Interviewer: The target is the bacterial molybdopterin synthase sulfur carrier subunit: MNGPDGLMLVTVKFLASYAEQVGEDEVDLMLPPSSTVADLLDQLRQRFPRWGKMVDQPLVARNLEYVRPEQVLEDGDEVAFFPPVSGG

The starting nanobody, numbered sequentially along its chain, is: QVQLVESGGGLVQAGGSLRLSCAASGFIYGVQASGWYRQAPGKEREFVAAIFVIGGITYYADSVKGRFTISRDNAKNTVYLQMNSLKPEDTAVYYCAVIATRSPRSSRLVIYWGQGTQVTVSS

In silico complex, binder last:
Amino acid sequence: MNGPDGLMLVTVKFLASYAEQVGEDEVDLMLPPSSTVADLLDQLRQRFPRWGKMVDQPLVARNLEYVRPEQVLEDGDEVAFFPPVSGG
Amino acid sequence: QVQLVESGGGLVQAGGSLRLSCAASGFIYGVQASGWYRQAPGKEREFVAAIFVIGGITYYADSVKGRFTISRDNAKNTVYLQMNSLKPEDTAVYYCAVIATRSPRSSRLVIYWGQGTQVTVSS
């Protein structure tokens, strides 16, 4: 699904424990053009405040490829968030 | 069914100002963004401005930056476009758009469109 001209639609997937913490496994978000993964994460923290307070340095995959926070997103992207494997 | 109703359009001389309003006829759940688009005769509809609910971020087409200001009144569930320093090339039908979830139980977005209001800027 694509956003209207001048705006950007992304589909966010919450994987593993994040889905339970958020209460949803998939959501659509509308973003300004040229938004990054970091911008998206900031919006997700505000939309899901309890999850936002707990989440620290999630792993992020854009269209099935791991990406860094500065990755620029494109309209129609699928972005998945995973908890990192913790050392304990 | 919720309808968006634009108002504030009309005829104005170049250099003048207009303020457009867009009000919903009922409650819209899960609003994420509101925006304005415009379509001049013989042209495709183009993006003008948007405001995002989270953070209040605004975004403008280059052609209107510094002249137009989008704002939102959460209490009235109304979005506005203040258009200053109007030029003849701003002449178009202006459409309001609201991007929101399809229903309270859906994570999918839909776009509500208004009927449009004519803005005509004379030289």

Designer: All structures and binding outcomes here are computed predictions, not measurements.

Interviewer: The first round changes phenylalanine 52 to isoleucine and tyrosine 59 to phenylalanine, both in the binder's CDR2. What happens?

Designer: Phe52 lies against the target's Leu7, Met30, Leu31 and Pro32, and Tyr59 against its Pro33. Predicted binding is improved, and the pair becomes the current lead. Ile52 gives up Leu7, while Phe59 extends to the target's Gly6, Leu7 and Pro32. A ring without a hydroxyl may suit this nonpolar patch, though neither swap can be credited alone.

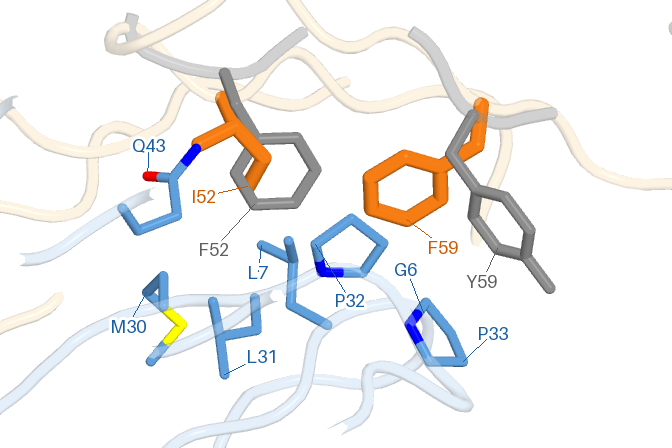
Phenylalanine 52 to isoleucine and tyrosine 59 to phenylalanine near target Leu7, Pro32 and Pro33, with old side chains gray, new ones orange and target residues blue. Each close-up shows one of several predicted models, with close polar atoms joined by dashes; only those that persist from model to model count as bonds in the text.

Interviewer: What about glutamine 32 to valine, in CDR1?

Designer: Gln32 hydrogen-bonds to the target's backbone at Asp28 and Met30. The variant ranks far worse. Valine only grazes Met30, and its side chain cannot hydrogen-bond, which probably explains the drop.

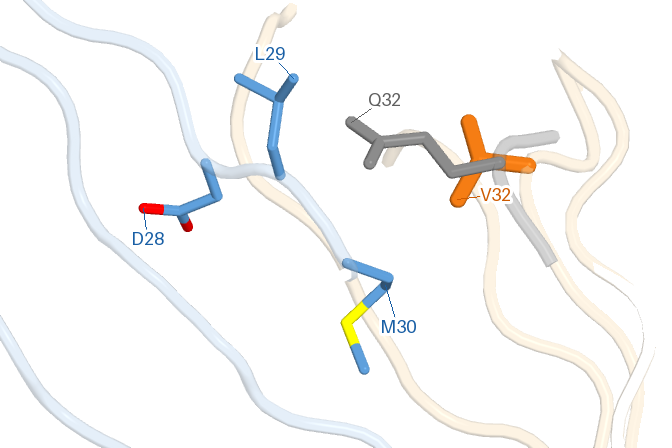
Glutamine 32 to valine beside target Asp28, Leu29 and Met30.

Interviewer: And alanine 33 to lysine in CDR1, with isoleucine 99 to tyrosine in CDR3?

Designer: Both original residues touch the target's Met30, and Ile99 also meets its Pro4 and Leu7. Predicted binding is greatly reduced, with no reliable placement of the binder. Either larger side chain might crowd this nonpolar area.

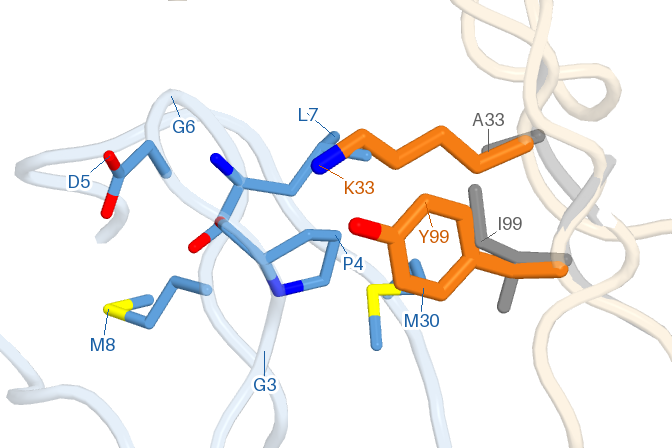
Alanine 33 to lysine and isoleucine 99 to tyrosine, overlaid on the earlier pose near target Pro4, Leu7 and Met30.

Interviewer: Next come isoleucine 52 to phenylalanine and, in CDR3, valine 110 to lysine.

Designer: Ile52 rests on target residues Met30 through Pro32, while Val110 has no consistent contact. This ranks worse. Phe52 regains the target's Leu7, but the binder's Phe59 loses it, and its Ile54 loses a backbone hydrogen bond to target Gln43. The ring may displace its neighbors, though Lys110, which stays clear of the target, could also matter.

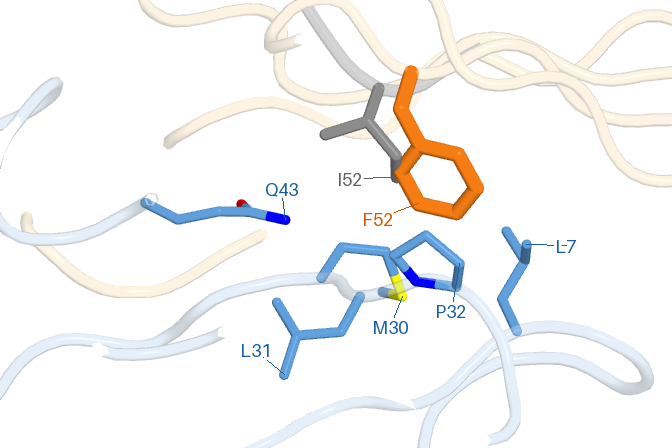
Isoleucine 52 to phenylalanine near target Leu7, Met30, Leu31 and Pro32.

Interviewer: How does leucine 109 to methionine, in CDR3, fare?

Designer: Leu109 touches the target's Leu9, Asp28 and Met30, with a backbone hydrogen bond to Asp28. Predicted binding is reduced. Methionine loses Met30 and that bond, and the binder's Arg108 loses its salt bridges to target Glu26 and Asp28. A flexible chain may anchor the loop less well.

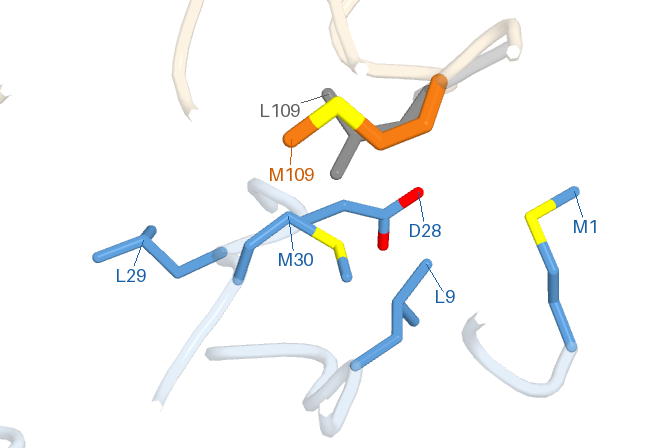
Leucine 109 to methionine near target Leu9, Asp28 and Met30.

Interviewer: Now isoleucine 54 to tyrosine, in CDR2, with isoleucine 99 to proline?

Designer: Ile54 meets the target's helix at Gln43, Gln46 and Arg47, and Ile99 covers target Pro4, Leu7 and Met30. The pair ranks worse. Tyr54 keeps only Arg47, Pro99 keeps only Met30, and the binder's Tyr37 lets go of target Asp5. Thinner packing at either site could be responsible.

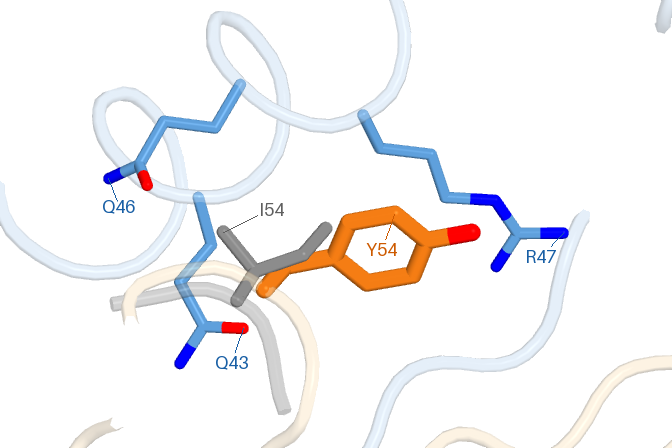
Isoleucine 54 to tyrosine beside target Gln43, Gln46 and Arg47.

Interviewer: Suppose isoleucine 52 to phenylalanine comes with serine 107 to threonine, in CDR3.

Designer: Ile52 sits on target Met30 through Pro32, and Ser107 touches target Val27 and hydrogen-bonds to the backbone of Glu26 and Asp28. Again the result ranks worse. Thr107 preserves those contacts and adds target Glu24. As before, Phe52 reaches Leu7 while Ile54 loses its bond to Gln43, so the shared phenylalanine is the likelier cause.

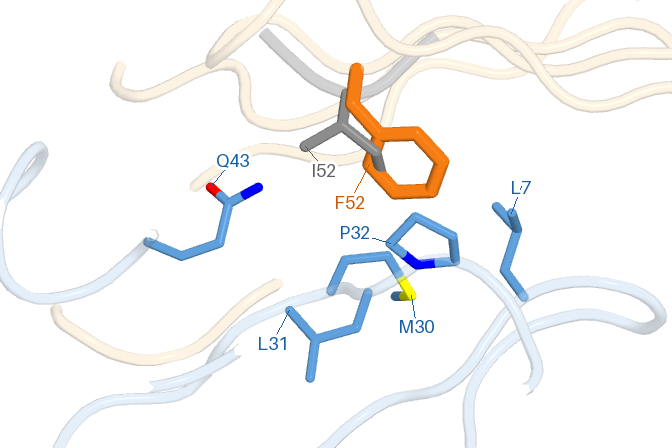
Isoleucine 52 to phenylalanine with target Leu7, Met30, Pro32 and Gln43.

Interviewer: What does leucine 109 to asparagine do?

Designer: It replaces the side chain touching target Leu9, Asp28 and Met30. Predicted binding is sharply reduced, and the complex has no trustworthy arrangement. A short polar amide probably covers the nonpolar Leu9 and Met30 poorly.

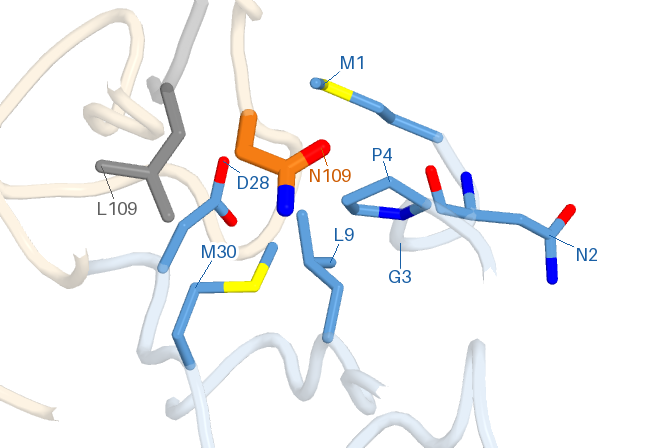
Leucine 109 to asparagine, overlaid on the earlier pose near target Leu9, Asp28 and Met30.

Interviewer: And phenylalanine 59 to isoleucine with leucine 109 to arginine?

Designer: Phe59 spans the target's Gly6, Leu7, Pro32 and Pro33, and Leu109 lies on its Leu9, Asp28 and Met30. This ranks far worse. Ile59 retains just the prolines. Arg109 keeps Leu9 and forms a salt bridge with target Asp75, but leaves Asp28 and Met30. The charge pair apparently cannot repay the lost packing.

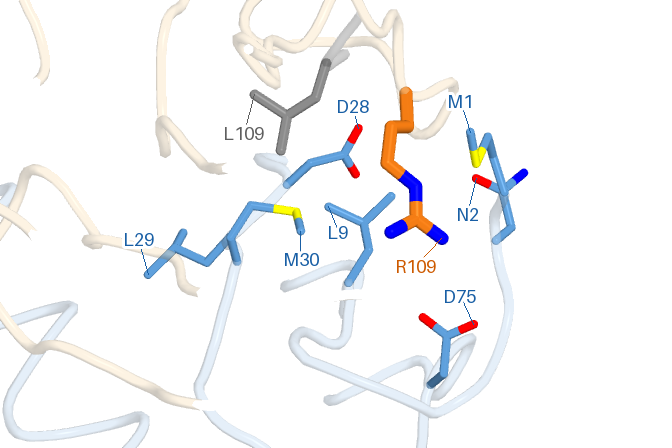
Leucine 109 to arginine near target Leu9, Asp28, Met30 and Asp75.

Interviewer: How about isoleucine 111 to phenylalanine, in CDR3?

Designer: Ile111 touches the target's Pro4. Predicted binding is essentially unchanged, so the current lead stays. The ring adds target Met1, while the binder's Ile99 loses Pro4, perhaps an even trade.

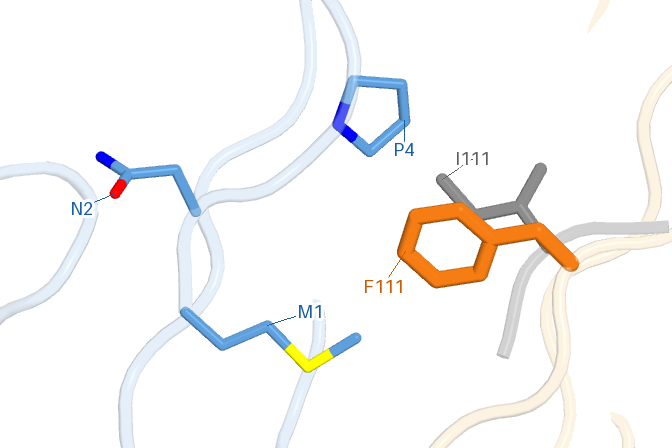
Isoleucine 111 to phenylalanine beside target Met1, Asn2 and Pro4.

Interviewer: What comes of glutamine 32 to tryptophan?

Designer: That removes the amide bonded to the target's backbone at Asp28 and Met30. The design ranks far worse, and its position on the target is uncertain. Like valine, tryptophan presumably cannot reproduce glutamine's bonding.

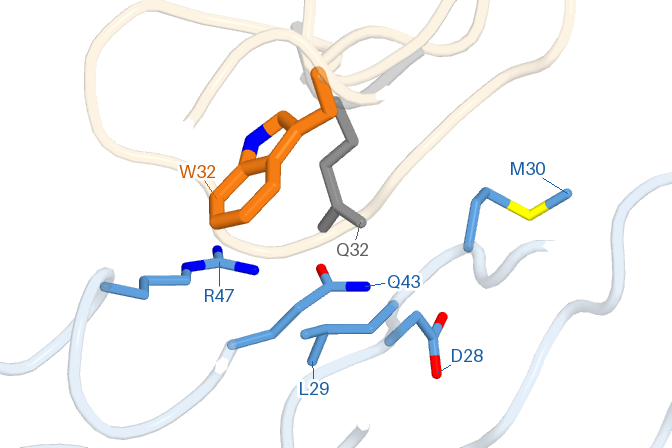
Glutamine 32 to tryptophan, with target Asp28, Leu29 and Met30.

Interviewer: Take serine 103 to glycine with leucine 109 to tryptophan, both in CDR3.

Designer: Ser103 makes no lasting contact, and Leu109 occupies the target's Leu9, Asp28 and Met30 patch. Predicted binding is improved, making this the current lead. Trp109 leaves Leu9 and Asp28 but keeps Met30, covers the target's Met1, Gly3 and Pro4, and hydrogen-bonds to its Asn2 backbone. The broad ring plausibly ties the target's N-terminus to the Met30 patch. Gly103 stays off the target but might help the loop bend, so the credit is uncertain.

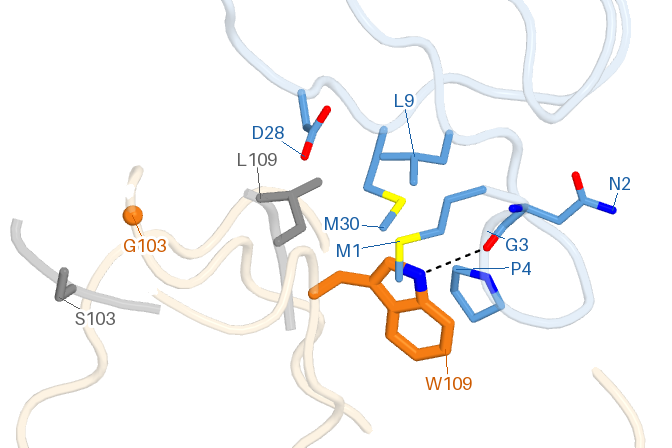
Serine 103 to glycine and leucine 109 to tryptophan, with target Met1 through Pro4 and Met30.

Interviewer: And serine 34 to threonine, in CDR1?

Designer: Ser34 has no regular contact with the target. The swap ranks better and joins the current lead. Thr34 makes none either, while the binder's Phe47 gains target Leu7 and its Ile111 loses Pro4. The contacts don't clearly explain the gain.

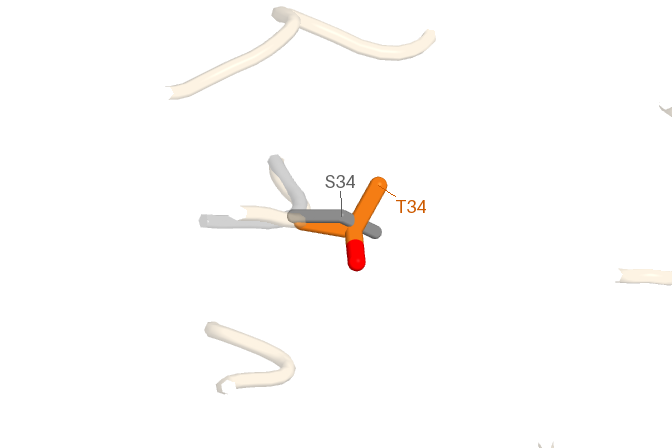
Serine 34 to threonine, with no target residue close enough to draw.

Interviewer: What about phenylalanine 59 to tyrosine with isoleucine 99 to tyrosine?

Designer: Phe59 now touches the target's Leu7, Pro32 and Pro33, and Ile99 its Leu7 and Met30. Predicted binding is much reduced, and no dependable complex emerges. That also happened with the earlier Tyr99 variant, suggesting crowding there, although Tyr59 may contribute.

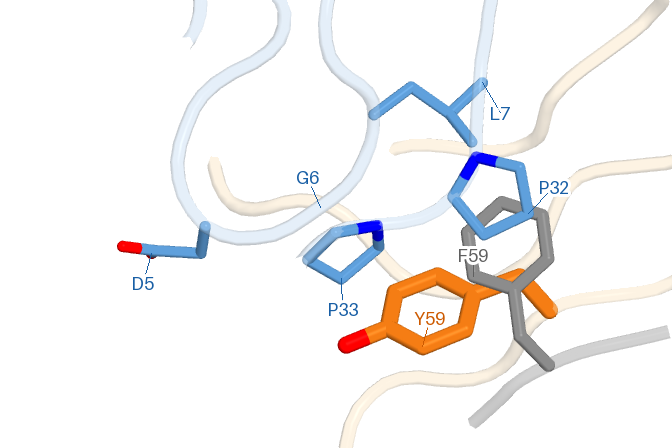
Phenylalanine 59 to tyrosine, with target Leu7, Pro32 and Pro33.

Interviewer: Then phenylalanine 59 to isoleucine with threonine 101 to lysine, in CDR3?

Designer: Phe59 covers target Leu7 and both prolines, and Thr101 rests against target Asp28 and Met30. The combination ranks far worse. Ile59 keeps the same partners, but Lys101 approaches the target's positively charged Arg47, and the binder's Gln32 loses its bond to Met30. Repulsion is a likely factor, though losing the ring may count too.

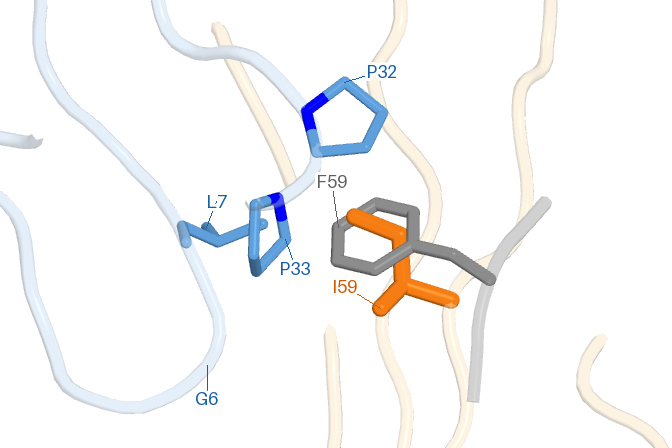
Phenylalanine 59 to isoleucine near target Leu7, Pro32 and Pro33.

Interviewer: And valine 53 to serine, in CDR2, with phenylalanine 59 to tyrosine?

Designer: Val53 has no stable contact, while Phe59 bridges target Leu7 and the prolines. Predicted binding is strongly reduced. Tyr59 loses Leu7, and the binder's Ile52 loses target Leu31. The hydroxyl may suit this patch poorly, or Ser53, still off the target, may unsettle the loop.

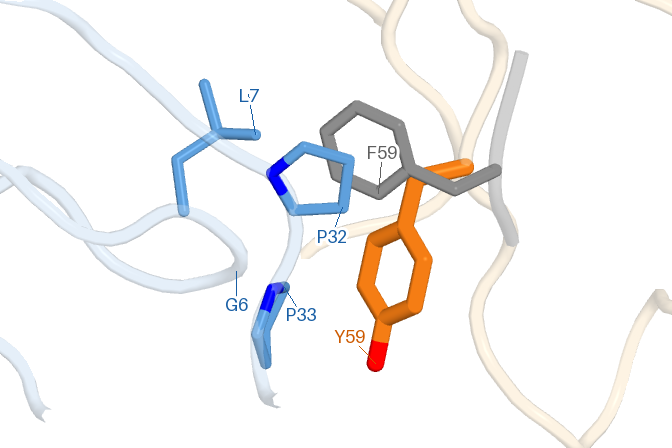
Phenylalanine 59 to tyrosine beside target Gly6, Leu7, Pro32 and Pro33.

Interviewer: Which design comes out best overall?

Designer: The one carrying Thr34, Ile52, Phe59, Gly103 and Trp109. It ranks far better than the start, with a confidently predicted interface: QVQLVESGGGLVQAGGSLRLSCAASGFIYGVQATGWYRQAPGKEREFVAAIIVIGGITFYADSVKGRFTISRDNAKNTVYLQMNSLKPEDTAVYYCAVIATRGPRSSRWVIYWGQGTQVTVSS

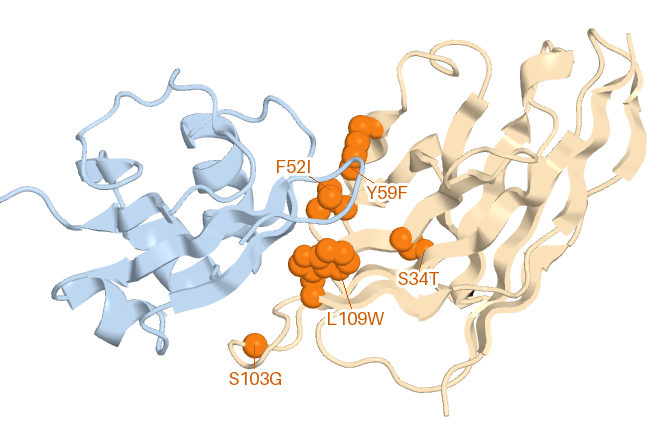
The whole final complex, with the target pale blue, the binder pale orange and side chains that differ from the start as orange spheres.

Interviewer: So what does this target want from a binder?

Designer: The predictions favor nonpolar cover over the target's Leu7, Met30, Pro32 and Pro33, secured by hydrogen bonds to its backbone. On the binder, that means glutamine at 32 for those bonds, isoleucine at 52 and 99, phenylalanine at 59, and a large hydrophobic residue at 109, best as tryptophan alongside Gly103. Ile54 holds the target's helix, and framework Tyr37 and Phe47 hold the loop around its Asp5. Threonine is favored at 34, and position 111 tolerates a ring.

They disfavor valine or tryptophan at 32 and asparagine or methionine at 109. On weaker evidence from paired swaps, they also argue against phenylalanine at 52, tyrosine or isoleucine at 59, tyrosine at 99, arginine at 109, and a positive charge at 101 near the target's Arg47.